The target was an anti-sigma factor antagonist from Streptomyces, possibly just one domain of it: MTEPLSLSVHHADGPLALLRVEGELDLETAPTLRSRGLELMDAGRHHLVLDLAPVPFCDSSGLNAFINLLRHAGEHNGSLTLAAPPHSLSRLLELTGVGRLIPVHASADDALAAVRAGLGGTAPEPPQESGPDAGRPQD

The starting binder was a 117-residue nanobody (VHH): QVQLQESGGGLVQPGGSLRLSCAASGSISGVLQYGWYRQAPGKQRELVAAIFNNGAPLYADSVKGRFTISRDNAKNTVYLQMNSLKPEDTAVYYCTAFNSVTETQYWGQGTQVTVSS

A model of the two together, with the target as the first chain:
């Protein structure tokens, strides 16, 4: 018995949106993610970050959905980034070699920072949560 | 078990084109993804293109716009069309198939592509 997938949009900022995904990604739920991601990209969110921390399991159907979204983002000069993938997805990414080709980060914060940096320095948000010390060696 | 046989490699001048073919046989019903890896001398093997069972392709940045992966399901054959070839594309190219049911990656024997003037 598969629970419905819960999808919520966060950090919607111009062409950037974070989509938080909660629930298992499998044959029955992956189409819902694909449809929602395409809808966001068609509405102008060409840079999509998927927060997968609340995803306990993802199989090949979920991977297929990510690949479709990645291709669609590319057609709009956008991007797809994965954050906090579950072990099941990380294993698939390694076994297929795809993990070397898709941006993957350990956390949503890291993914958002990376995507914002890639949009250039035209409107960077000041760093404040993890870097209050101006003397950090790696600014 | 899946058997993969590559063909189409060879010597080509910079700017030239080659089409690689990979014939797949055996237990192919569970294959999620076919891919092309390449390995240049002294370098790690890298995935350059993949095509999933839903038809979606994926490319490494180094080959986007120049390489096209495709498949012919009737012939169980995967192709890599390589255009605008550069010396840095010189490598042994391996066809792969990932069976998601058995979680097993299968490899062909490789075909040499040499881009040299």

The site was mostly helical. One stretch of the target ran from Ser60 to Arg71, mixing hydrophobic Leu63, Ile67 and Leu70 with polar Asn64 and Asn68. Another ran from Arg91 to Ile102 and included Leu92, Leu95, Thr96, Val98 and Leu101. The nanobody met them with all three CDRs and framework Leu47. Its numbering here is sequential along the chain, and every substitution was in the nanobody. All structures and binding outcomes below were computed, and none was measured.

The first step was Leu32→Phe in CDR1, and predicted affinity fell sharply. Leucine had rested against the target's Ser60. Phenylalanine also reached Leu63, Asn64 and Thr96, but the pose shifted, and the binder lost its Leu47 contact with Gly97, its Phe52 contact with Leu63 and its Asn54 hydrogen bond to Asn68. The ring probably needed more room than the site offered.

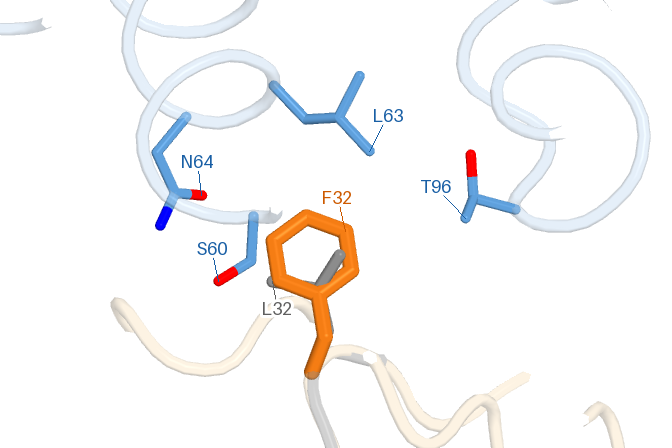
Leu32→Phe near target Ser60, Leu63, Asn64 and Thr96, with the old binder laid onto the new pose (old side chain gray, new one orange, target residues blue). Throughout, dashed lines are the polar contacts of just the one model drawn; a bond that most other predictions lack is treated as absent in the text.

Introducing Ser100→Asp into CDR3 raised the predicted affinity. Serine had only grazed the target's Ser60, whereas aspartate sat against it and formed a hydrogen bond. A carboxylate is a good acceptor for a serine hydroxyl, which plausibly explained the gain. The binder's Leu58 also picked up target Ile102. This variant became the running best.

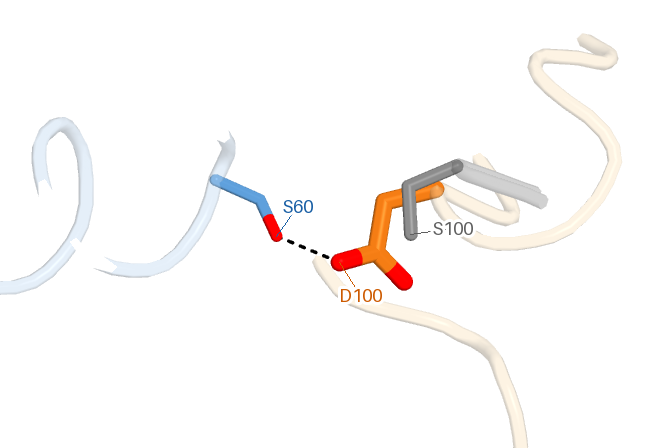
Ser100→Asp beside target Ser60.

As a variant of the running best, Phe52→Pro with Asn54→Glu in CDR2 was modelled as a far weaker binder. Phe52 had covered the target's Leu63, Ile67 and Val98, and Asn54 had hydrogen-bonded to Asn68. The variant could not be docked reliably. Proline removed a large hydrophobic surface and constrained the backbone, while glutamate added length and charge, so either could have been responsible.

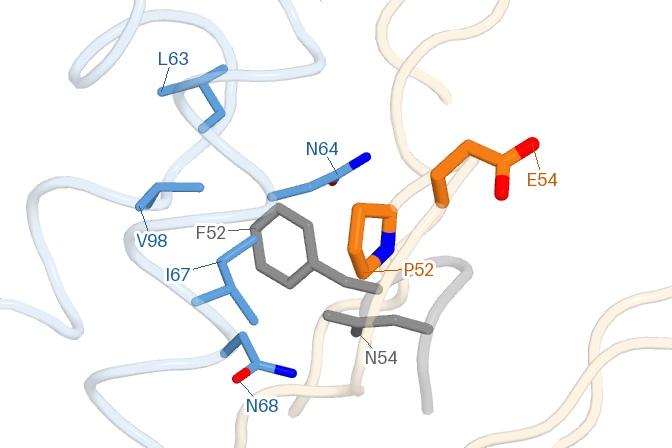
Phe52→Pro and Asn54→Glu with target Leu63, Asn64, Ile67, Asn68 and Val98.

With Asn54→Asp and Gln105→Gly, one would have expected much weaker binding than with the running best. Position 54 switched its hydrogen bond from target Asn68 to Asn64, and glycine gave up Gln105's light touch on Leu95. The binder's Phe52 also lost Leu63, and Leu58 lost Ile102. Aspartate cannot donate a side-chain hydrogen bond as asparagine can, and glycine may have loosened CDR3, but the two effects could not be separated.

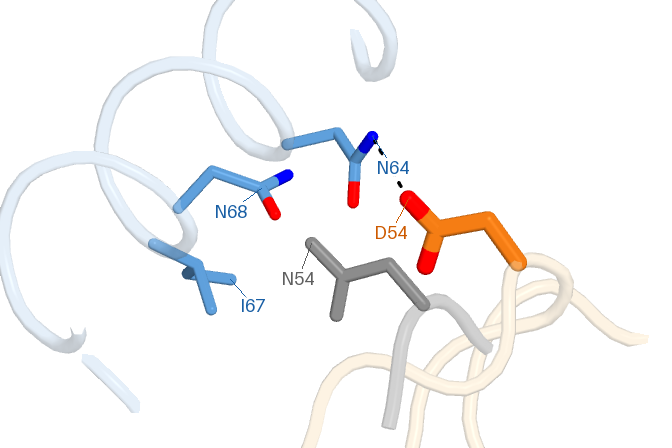
Asn54→Asp with target Asn64, Ile67 and Asn68.

Following Glu103→Ile in CDR3, the complex was predicted to be less stable. Glutamate had formed a salt bridge with the target's Arg91, and isoleucine merely brushed Leu95. In this setting, so little hydrophobic contact apparently did not make up for the lost charge pair.

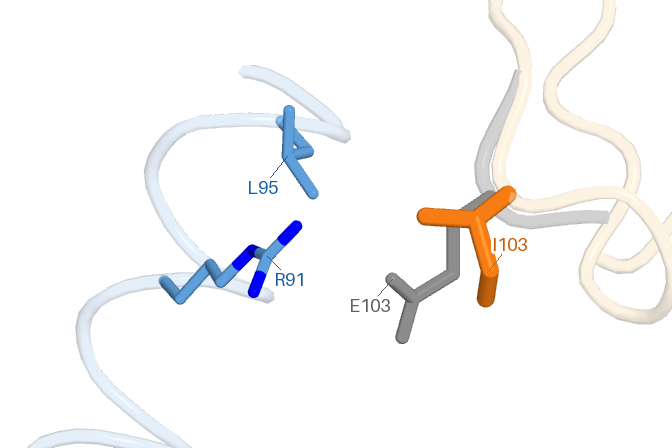
Glu103→Ile near target Arg91 and Leu95.

Predicted affinity for the Leu32→Thr variant dropped steeply. In the running best, leucine lay only lightly against target Ser60, Leu63 and Asn64, yet threonine left the nanobody without a dependable pose. Such faint contacts hardly explained the loss. Since a larger residue had also done badly, leucine's particular shape may have helped seat CDR1.

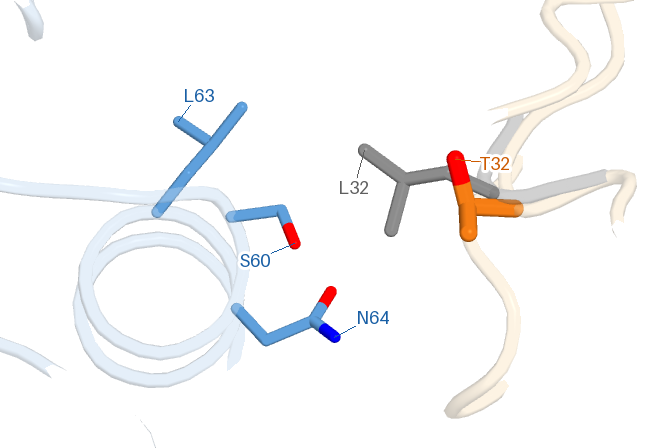
Leu32→Thr laid onto the earlier design's pose, with target Ser60, Leu63 and Asn64.

Putting Asn54→His into the binder lowered its computed affinity. The hydrogen bond to target Asn68 disappeared, and histidine only skimmed Asn64 and Asn68. The binder's Leu58 lost Ile102, and Asp100 no longer nestled against Ser60. All three replacements at 54 had appeared in weaker designs, suggesting that a small neutral amide suited this polar spot, although only histidine was tested alone.

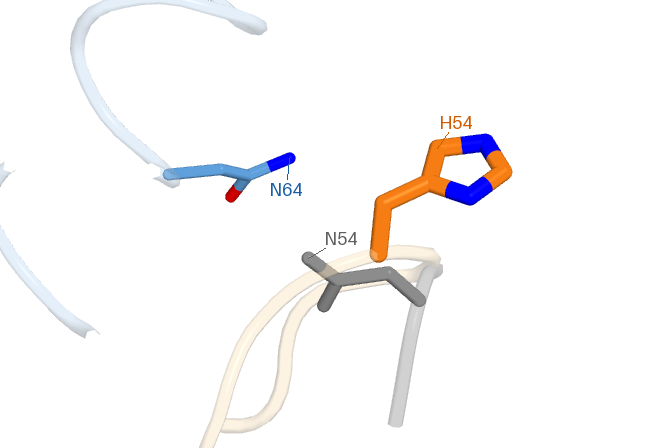
Asn54→His near target Asn64, with the old binder laid onto the new pose.

The Phe52→Ile variant came out as a much weaker binder in the prediction. Isoleucine kept the target's Leu63 and Ile67 but missed Val98. The binder's Tyr37 gained a hydrogen bond to the Thr96 backbone, while Leu58 lost Ile102. Hydrophobicity alone seemed insufficient, probably because it took the broad ring to span both stretches of the site.

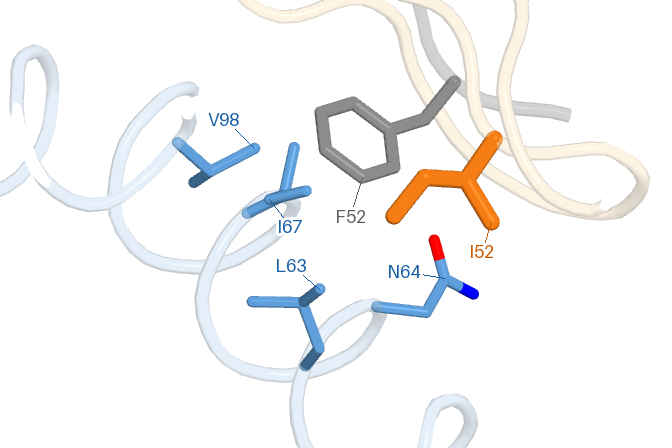
Phe52→Ile with target Leu63, Asn64, Ile67 and Val98.

Ala56→Ile together with Gln105→Val was expected to bind more tightly than the running best. In CDR2, alanine had reached only target Arg71, whereas isoleucine lay across Ile67, Asn68 and Arg71. In CDR3, valine settled against Leu95, which glutamine had just grazed. Both plausibly buried more nonpolar surface, and neither could be credited alone. Leu58 lost Ile102 here too, so that contact looked dispensable. Both substitutions were carried forward.

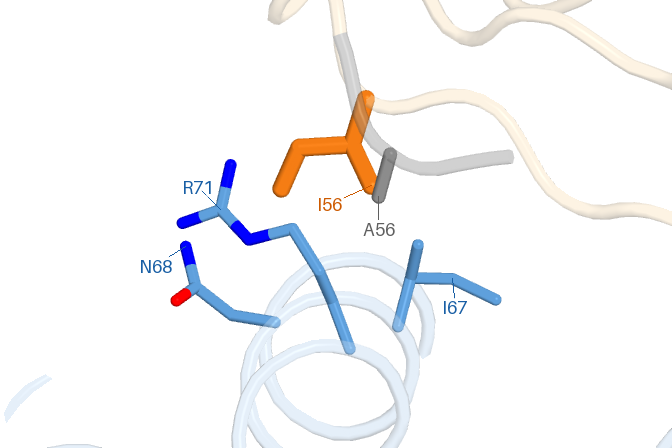
Ala56→Ile with target Ile67, Asn68 and Arg71.

After Leu32→Ser and Phe98→Ser, the modelled complex was far less stable. Leu32 had touched target Ser60, and Phe98 in CDR3 had covered Leu92, Leu95 and Thr96. With two small polar side chains in their place, no trustworthy pose emerged. The threonine result suggested that the change at 32 might have been enough, so this step said little about 98.

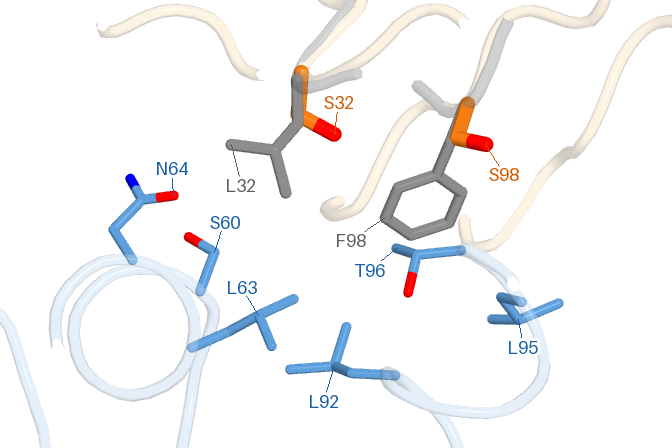
Leu32→Ser and Phe98→Ser laid onto the earlier design's pose, with target Ser60, Leu63, Asn64, Leu92, Leu95 and Thr96.

Predicted affinity went down a long way for Leu58→Phe in CDR2. Leucine had fitted among the target's Ile67, Leu70, Val98 and Leu101. Phenylalanine lost Val98 and kept the others. A flat, rigid ring presumably followed this aliphatic surface less well than leucine's forked tip.

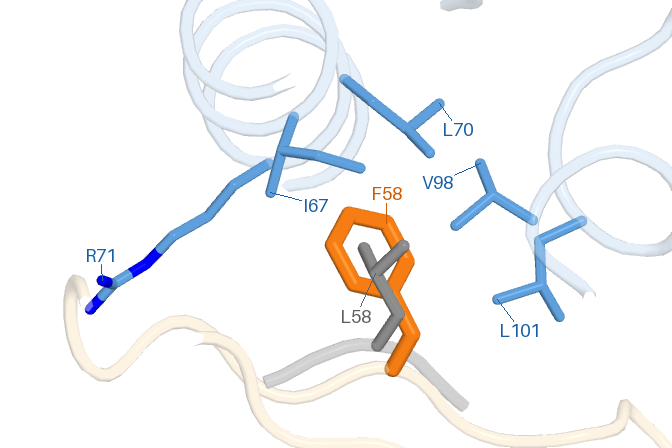
Leu58→Phe with target Ile67, Leu70, Arg71, Val98 and Leu101.

Introducing Phe52→Ser and Leu58→Ile greatly lowered the computed affinity. Position 52 lost target Ile67 and Val98, leaving serine faintly touching Asn64. Position 58 kept Leu101 but lost Ile67, Leu70 and Val98. The blame could not be divided, but together they uncovered much of the hydrophobic patch.

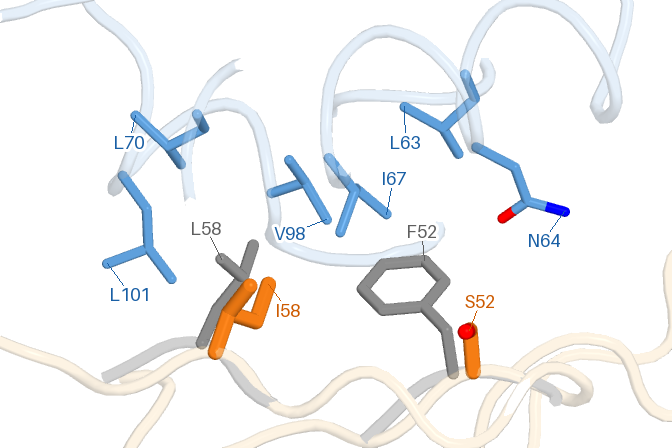
Phe52→Ser and Leu58→Ile with target Leu63, Asn64, Ile67, Leu70, Val98 and Leu101.

Gln33→Leu in CDR1 gave a stronger predicted binder than the running best. Glutamine had leaned on target Thr96 and hydrogen-bonded to its backbone. Leucine kept the packing without the bond, and the binder's Val105 lost its contact with Leu95. The contacts alone did not explain the gain, though leucine may simply have been cheaper to bury than an amide that must shed its water. This became the running best.

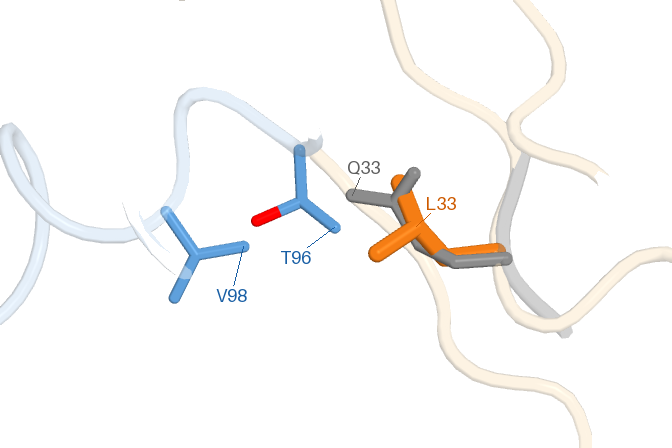
Gln33→Leu with target Thr96 and Val98.

One would have expected Phe98→Leu to bind far more weakly than the running best. Leucine held on to target Leu95 and Thr96 but no longer reached Leu92. Elsewhere the binder's Asn53 gained a hydrogen bond to Asn64 and Glu103 came against Leu95, neither of which compensated. The flat ring may have fitted this surface better than a branched chain.

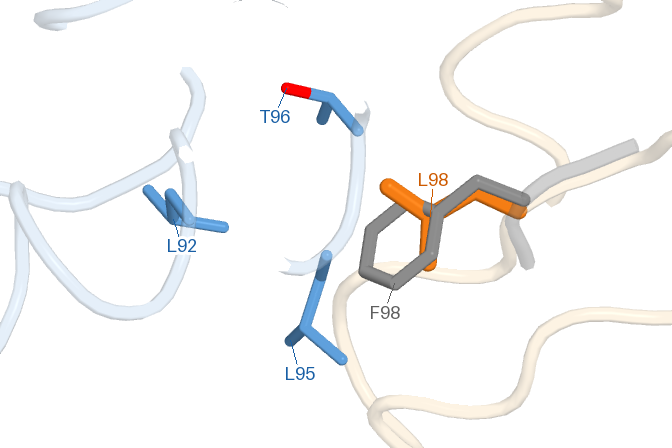
Phe98→Leu with target Leu92, Leu95 and Thr96.

Following Phe98→His with Glu103→Lys, the complex was predicted to be about equally stable, and the running best stayed unchanged. Histidine kept target Leu95 and Thr96 and lost Leu92, just as leucine had, so reaching Leu92 was unlikely to be decisive. Ring shape may have mattered more. Lysine gave up the Arg91 salt bridge and found no lasting partner, so that bridge was not essential in this combination. The contacts did not show why lysine was tolerated when isoleucine had not been, though it may have been more comfortable facing solvent.

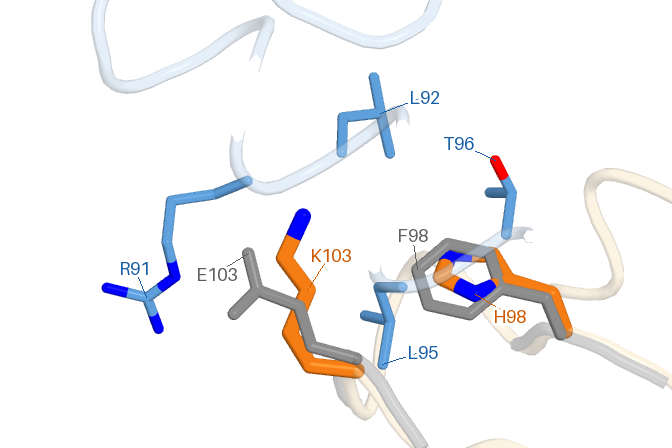
Phe98→His and Glu103→Lys with target Arg91, Leu92, Leu95 and Thr96.

The best design overall carried Gln33→Leu, Ala56→Ile, Ser100→Asp and Gln105→Val. It was predicted to bind far better than the start, with a confidently modelled interface, and its sequence was: QVQLQESGGGLVQPGGSLRLSCAASGSISGVLLYGWYRQAPGKQRELVAAIFNNGIPLYADSVKGRFTISRDNAKNTVYLQMNSLKPEDTAVYYCTAFNDVTETVYWGQGTQVTVSS

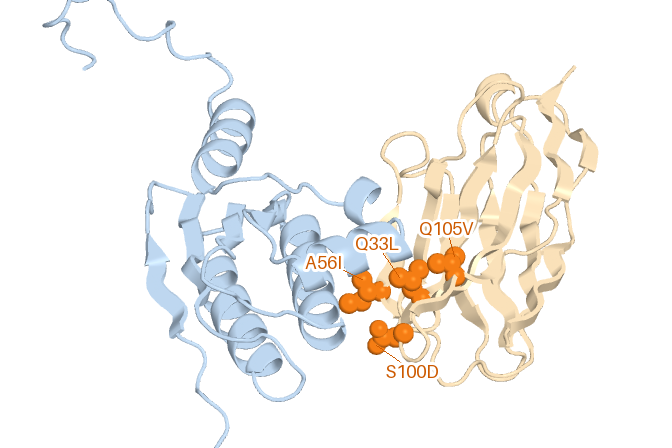
The whole final complex, with the target pale blue, the binder pale orange and the side chains that differ from the start as orange spheres.

For this target, the predictions favored a closely fitted hydrophobic center. The binder's Phe52 and Leu58 covered the patch around target Ile67 and Val98, with Leu47 beside them on Gly97 and Leu101. Position 98 did best with a ring over Leu95 and Thr96, and position 33 with leucine against Thr96. Leu32, beside Ser60, tolerated none of its replacements despite its modest contacts. Ile56 and Val105 helped as a pair, though only Ile56 kept a clear target contact in the final model.

Around that center, the predictions favored aspartate at 100 to hydrogen-bond with target Ser60, and asparagine at 54, although its bond to Asn68 was not evident in the final model. Glutamate at 103 paired with Arg91 and outperformed isoleucine, but was replaceable in one combination. The things to avoid were shrinking 52, placing a bulky ring at 32 or 58, making 32 small and polar, and swapping the ring at 98 for leucine.